# Minibinder mutations against a Hypocreales Kp4 domain protein

The target was a killer toxin Kp4 domain-containing protein from Hypocreales.

Target sequence: MHFSSLTLFITSAAALGINCRGSFFCSLNDASMQVVHDQIGIIVAEGGGGRRFNTGQQIACSHGQQGSICAFYQSGASGTAKDAYDQIQGLLNHKCRQCGSIPTQPGNDVSKGQLTVNYVSKPCCEGDCHC

Starting binder: QKHRKISPFESIKRLLELVKKILKQEDGKGIDLEQLIEDLKQLKREVEGEDDDDAKEIVKMIEELIEEAEKKLKKRQ

The predicted pose of the binder on its target:
């Protein structure tokens, strides 16, 4: 009697949900997710909350002595500056200090779309900035 | 009074010096060497196309760090 087909009962590689993962270089940097959040807040305060950003398009950055972390959508996700502002607040509420990703779709699964804050070697602008 | 602009290459060099220091402590124990190697390789790809003396130095630094990290990884397994 073989019930090996039932070994699939735990076949959900658990979807990676909201997390504080990122490049190894995040931990070696004094750049801050709070600063990224603040920079997106400036976009919103200036009336740009409806500006849309596509996957891979940097939104805002915090610049540390060892480089920058920036916010951008991944995995086909897109959204507005206001959406990203709220999503990064979600990361901050999750206790991420530098890098992390939050799902953009219901179901807590970043593979279906995410807003990410992570190290980049080529930030969109100099210093703490919004793009 | 003087403004200081940290060039992208200077920031990367500072990062790589910290990586070097970390790899030396306790022979890299407690370090996710696979993640570090992956991220170093990605950084090398982003820098290596530039015709600049600083970029060439950075590529050389990265290559040395990858080699060191790979050696430490093989020692574990």
């Amino acid at each position: 009697m073989h019930f090996s087909s039932l070994t699939l009962f735990i076949t959900s590689a658990a979807a990676l949900g909201i997390n504080c993962r990122g490049s190894f270089f995040c931990s070696l940097n004094d750049a801050s997710m709070q600063v990224v959040h603040d920079q997106i807040g400036i976009i919103v305060a200036e009336g740009g909350g409806g500006r849309r950003f596509n996957t891979g398009q940097q939104i805002a950055c915090s610049h540390g002595q060892q480089g920058s972390i920036c916010a951008f959508y991944q995995s086909g996700a897109s959204g507005t500056a206001k959406d990203a502002y709220d999503q990064i607040q979600g990361l901050l509420n999750h206790k991420c200090r530098q890098c992390g990703s939050i799902p953009t779709q219901p179901g807590n699964d970043v593979s279906k779309g995410q807003l990410t804050v992570n190290y980049v070697s080529k930030p969109c602008c100099e210093g703490d900035c919004h793009c | 009074q003087k403004h200081r602009k940290i060039s992208p290459f200077e920031s990367i060099k500072r990062l790589l010096e910290l990586v070097k220091k970390i790899l030396k402590q306790e022979d890299g124990k407690g370090i996710d060497l696979e993640q570090l190697i992956e991220d170093l390789k990605q950084l090398k790809r982003e820098v290596e196309g530039e015709d600049d003396d600083d970029a060439k130095e950075i590529v050389k630094m990265i290559e040395e760090l990858i080699e060191e990290a790979e050696k430490k990884l093989k020692k574990r397994q």

All structures and binding outcomes described here were computed, and none was measured.

## Q35S

The calculation was indifferent to Q35S, in the binder's second helix. Glutamine and the shorter serine both only grazed target Phe24, and the starting design remained the incumbent.

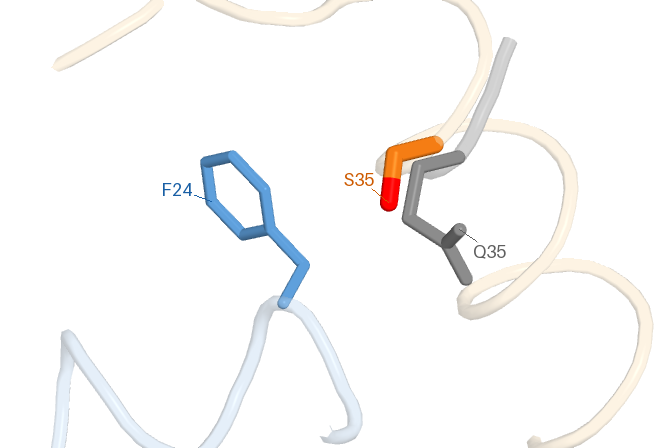
Q35S beside target Phe24, with the old side chain gray, the new one orange and the target blue. In every panel, a dashed line is a polar contact in that particular model; the text goes by what most predictions agree on, which may be fewer bonds.

## D32N and L43K

The pair D32N and L43K was strongly disfavored, and the variant could not be placed reliably on the target. The binder's loop residue Asp32 had only brushed target Phe24, whereas Leu43, in helix 2, had rested against target Phe25. Putting a charge against that aromatic ring was the likelier cause, though neither mutation was tested alone.

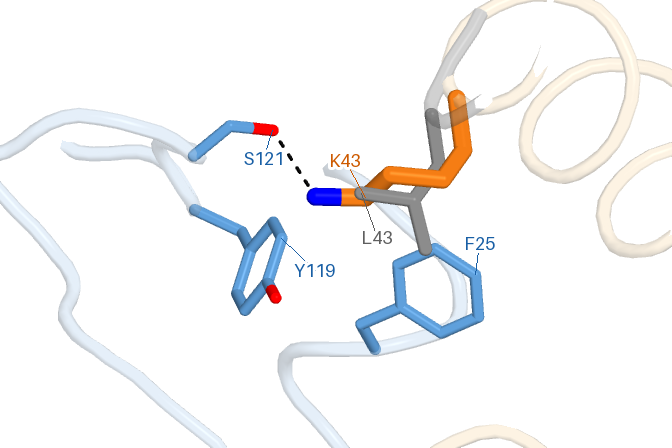
L43K with target Phe25, Tyr119 and Ser121.

## K5Y and L18M

Combining K5Y with L18M made no appreciable difference. In the binder's N-terminal loop, Tyr5 lay against target His63 and Glu126, where lysine had just reached Glu126. In helix 1, Met18 kept leucine's contacts with target Leu28 and Gln66. Neither mutation was retained.

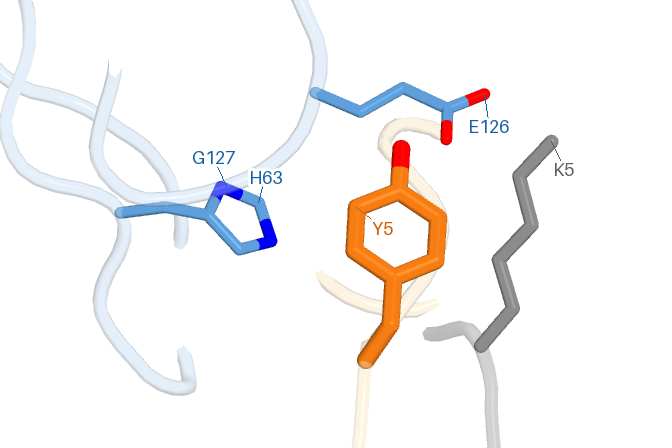
K5Y with target His63, Glu126 and Gly127.

## P8R

P8R was favored by the calculation, and this variant became the incumbent. Pro8, early in the binder's first helix, had made no stable target contact. Arginine hydrogen-bonded to the backbone of target Ser121 and lay along Ser121 and Lys122. Its reach and hydrogen-bond donors apparently outweighed two lost links to target Lys122: a backbone hydrogen bond from binder Glu46 and a salt bridge from binder Glu50.

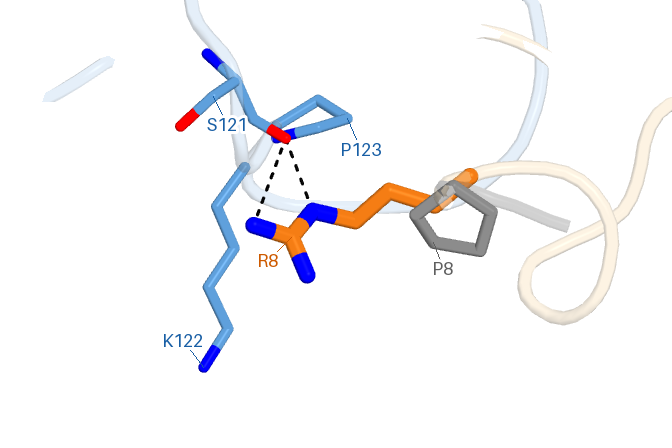
P8R with target Ser121, Lys122 and Pro123.

## L40K

The calculation heavily disfavored L40K. Leu40, in the binder's second helix, had sat against target Phe25, and with lysine there was no dependable model of the complex. Burying a charge beside the ring was probably too costly.

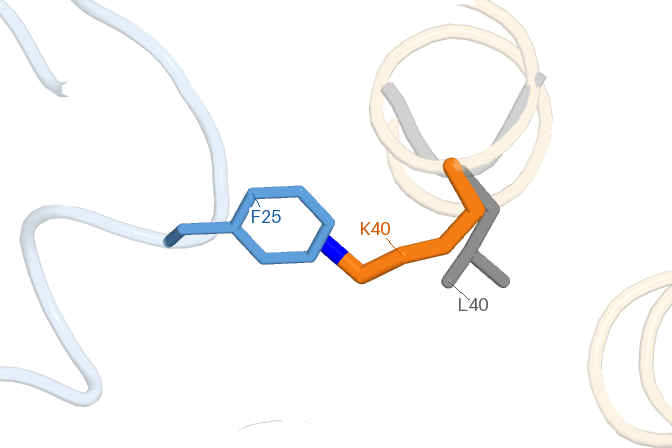
L40K laid onto the earlier design's pose, with target Phe25.

## S11L

S11L came out level with the incumbent and was dropped. In binder helix 1, leucine kept serine's contact with target Gln66 and added Gly67. However, binder Arg8 lost its packing against target Ser121, and binder Arg14 its hydrogen bond to target Gln65, which may have offset the added contact.

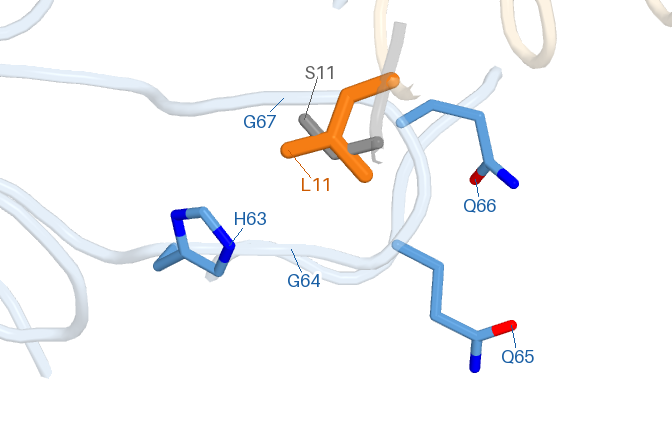
S11L with the target stretch from His63 to Gly67.

## R4W

R4W was neither favored nor disfavored. Arg4, in the binder's N-terminal loop, had no lasting target contact, and even the bulky tryptophan only skimmed target His63. The incumbent stood.

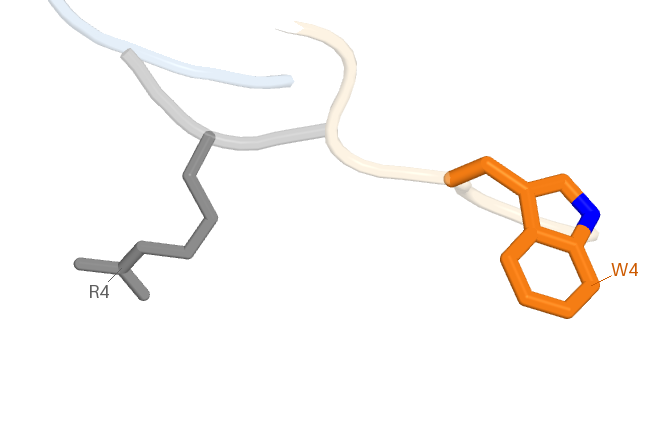
R4W, with the old binder laid onto the new pose.

## L43F and E46M

Together, L43F and E46M were strongly disfavored. In binder helix 2, Phe43 kept the contact with target Phe25 and also reached Tyr119 and Ser121. Binder Met46 touched target Ser121 but lacked glutamate's hydrogen bond to it. Binder Arg8 also lost its packing there and sat near the like charge of target Lys122. Crowding, the missing bond or repulsion could each have contributed.

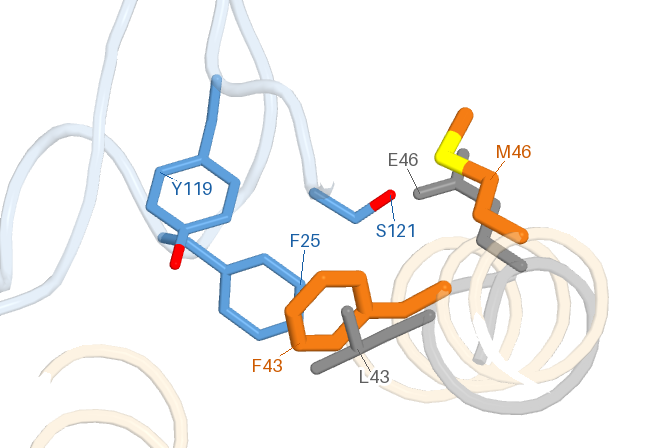
L43F and E46M with target Phe25, Tyr119 and Ser121.

## L15Q and I22Y

The calculation disfavored L15Q with I22Y, both in helix 1. Binder Leu15 had nestled among target Phe25, Leu28, Gln66 and Tyr119. Glutamine added hydrogen bonds to the backbone of Phe25 and Leu28 but lost Tyr119. Binder Tyr22 met target Leu28, as isoleucine had. The new bonds may not have repaid the cost of burying a polar amide, although tyrosine's bulk could also have mattered.

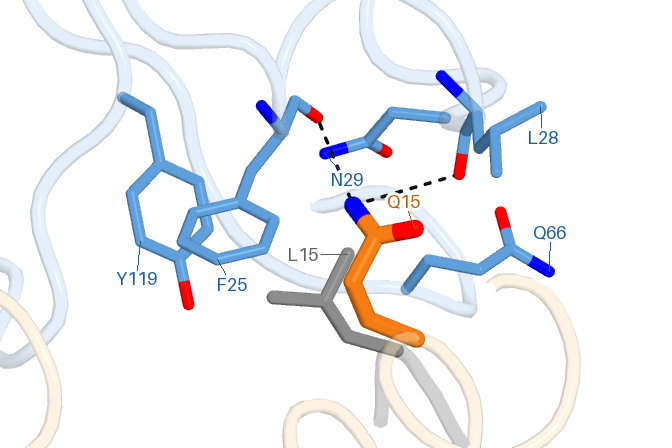
L15Q with target Phe25, Leu28, Asn29, Gln66 and Tyr119.

## S11K and L40F

A variant carrying S11K and L40F was disfavored. Binder Lys11 kept its contact with target Gln66, reached Gly67 and hydrogen-bonded to His63. Binder Phe40 stayed against target Phe25, but neighboring binder Asp39 lost its packing against target Phe24. The larger ring may have disturbed the fit, though its effect could not be separated from the lysine's.

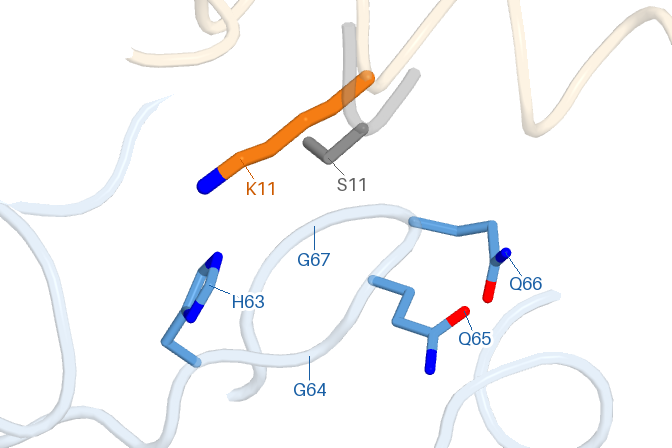
S11K with target residues His63 through Gly67.

## D39E and E46R

D39E paired with E46R, both in helix 2, was disfavored by the calculation. Binder Glu39 preserved aspartate's contacts with target Ser23, Phe24 and Phe25 and added a hydrogen bond to Ser23, while binder Gln35 gained one to the backbone of target Gly22. Binder Arg46, however, lost the hydrogen bond to target Ser121 and scarcely reached it. That loss or the charge reversal plausibly outweighed the gains, but neither mutation was isolated.

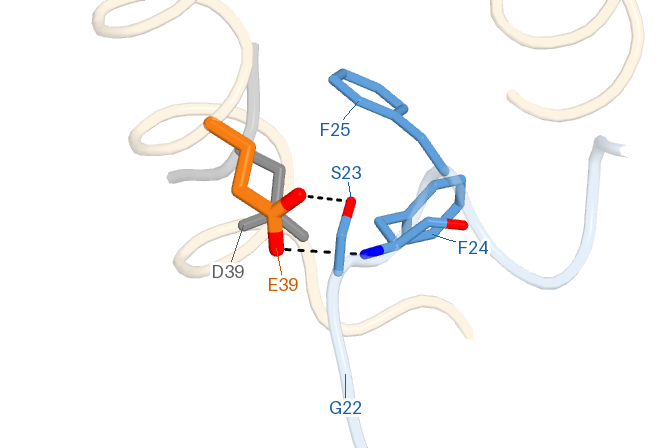
D39E with target Gly22, Ser23, Phe24 and Phe25.

## L40I

L40I left the prediction essentially unchanged and was not kept. Isoleucine met target Phe25 as leucine had, suggesting that a nonpolar side chain of this size sufficed despite different branching.

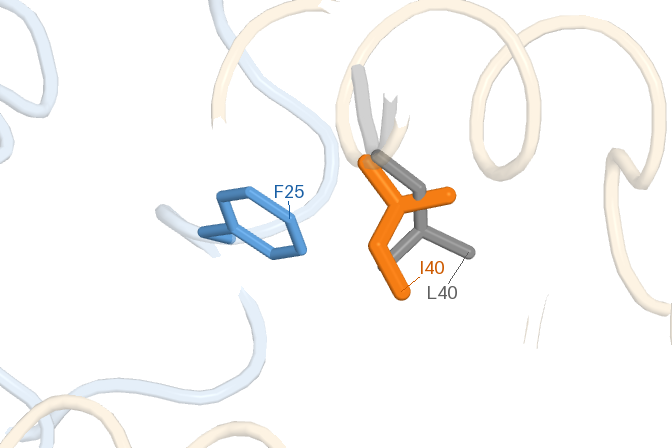
L40I with target Phe25.

## D39K

D39K was disfavored by a wide margin, and no reliable bound arrangement emerged. Binder Asp39 had fitted against target Ser23, Phe24 and Phe25 and hydrogen-bonded to the Phe24 backbone. A carboxylate can accept a bond from a backbone amide, whereas lysine's charged amine cannot, which likely contributed.

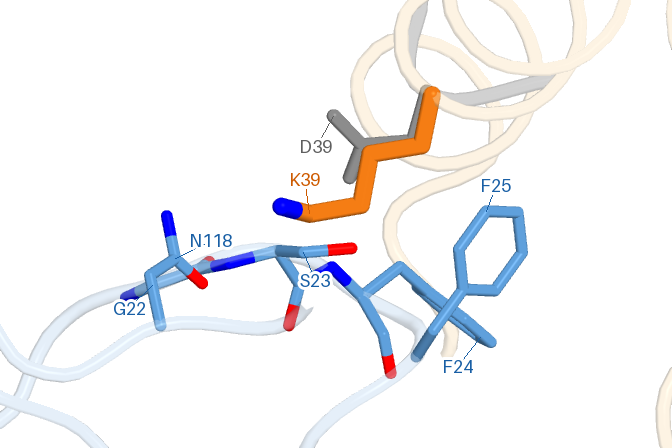
D39K laid onto the earlier design's pose, with target Gly22 to Phe25 and Asn118.

## K5Y and D32W

The calculation showed no preference for K5Y with D32W over the incumbent. Binder Tyr5 touched target Glu126 as lysine had, and binder Trp32 remained at the fringe of target Phe24, while binder Asp39 lost its packing against Phe24. Neither loop mutation was carried forward.

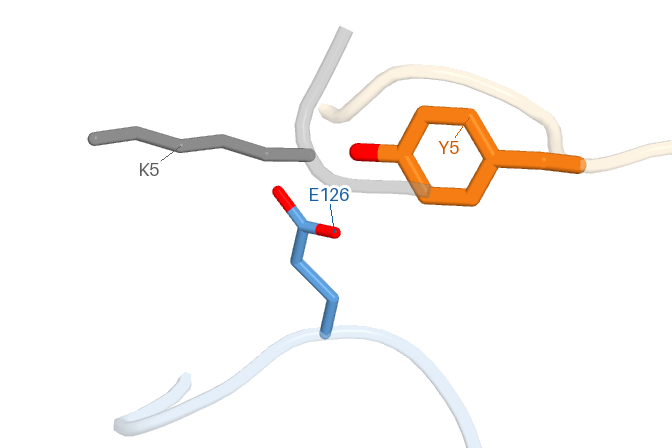
K5Y with target Glu126, the old binder laid onto the new pose.

## K5P

K5P proved neutral and was set aside. Proline gave up the binder lysine's contact with target Glu126, which therefore seemed dispensable.

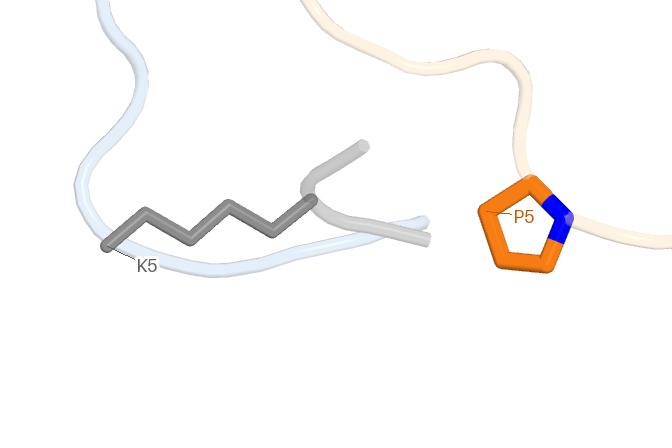
K5P, with the old binder overlaid on the new pose.

## H3N and R4F

H3N with R4F drew about even with the incumbent, which stayed in place. Binder Asn3 settled against target Gln65, where histidine had only brushed His63 and Gln65. Binder Phe4, like arginine, found no consistent partner.

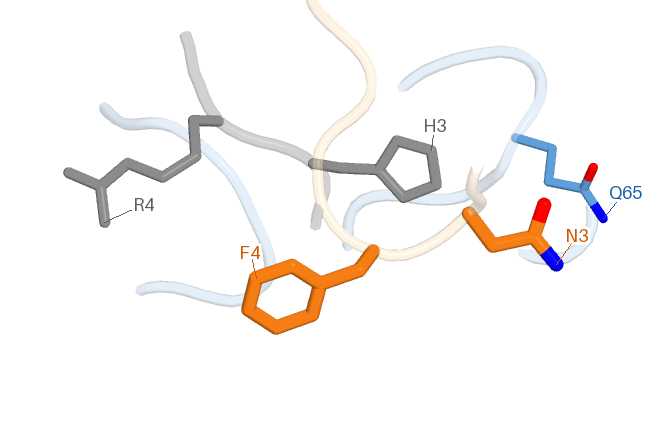
H3N and R4F with target Gln65, the old binder laid onto the new pose.

## H3I and D51K

The calculation neither favored nor disfavored H3I with D51K, and both were discarded. Binder Ile3 lost histidine's faint contacts with target His63 and Gln65. Binder loop position 51 had no persistent target contact with either charge.

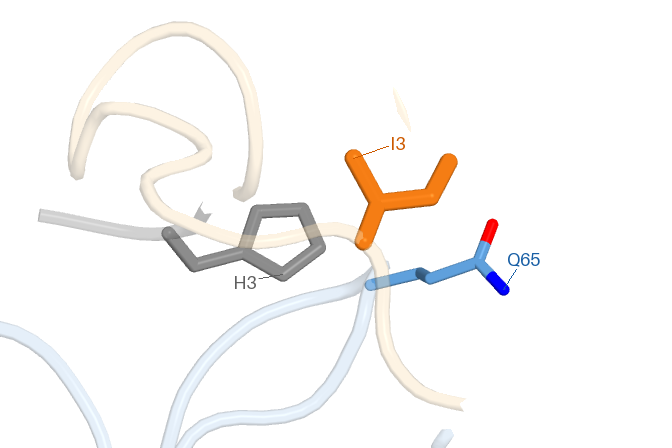
H3I with target Gln65, the old binder laid onto the new pose.

## I22V and E46D

The combination of I22V and E46D was favored and became the incumbent. In binder helix 1, the smaller Val22 largely withdrew from target Leu28. In helix 2, Asp46 kept the hydrogen bond to target Ser121 and now also fitted against it. A snugger fit for the shorter acid was a plausible explanation, but the gain could be assigned only to the pair.

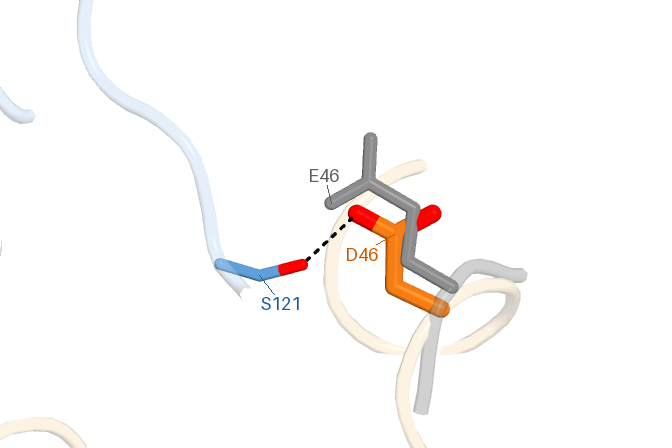
E46D with target Ser121.

## P8R, I22V and E46D combined

The best design carried P8R, I22V and E46D. The calculation strongly favored it over the start and modelled its interface with confidence.

Final binder: QKHRKISRFESIKRLLELVKKVLKQEDGKGIDLEQLIEDLKQLKRDVEGEDDDDAKEIVKMIEELIEEAEKKLKKRQ

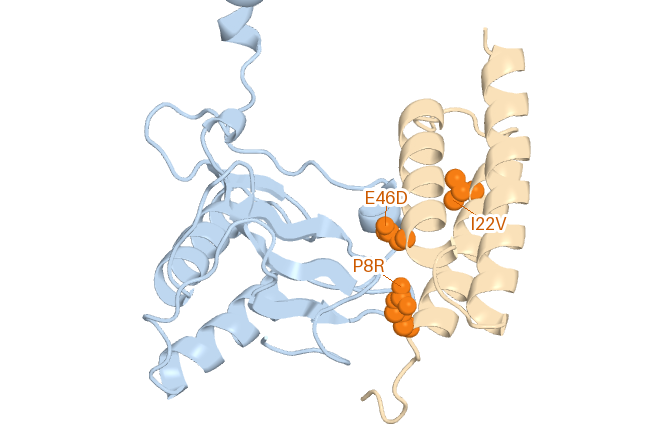
The final complex, with the target pale blue, the binder pale orange and side chains differing from the start as orange spheres.

The predictions favored a binder that covered target Phe24, Phe25, Leu28 and Tyr119 with aliphatic side chains. Binder Leu15, Leu18, Val19, Ile31, Leu36, Leu40 and Leu43 supplied that surface, with isoleucine tolerated at 40 and, in a paired variant, methionine at 18. Around it, they favored three polar anchors on the binder: Asp39 at the backbone of target Phe24, Arg8 at the backbone of target Ser121, and an acid at 46 bonded to that same serine, best as aspartate alongside Val22.

The clearest mutations to avoid were lysine at binder positions 39 and 40, and probably 43. Paired variants also cautioned against aromatics at 22, 40 or 43, glutamine at 15, and removing the acid at 46. Changes at binder positions 3 to 5, 35 and 51 offered no predicted gain in binding, and extra contacts alone were a poor guide to what the calculation favored.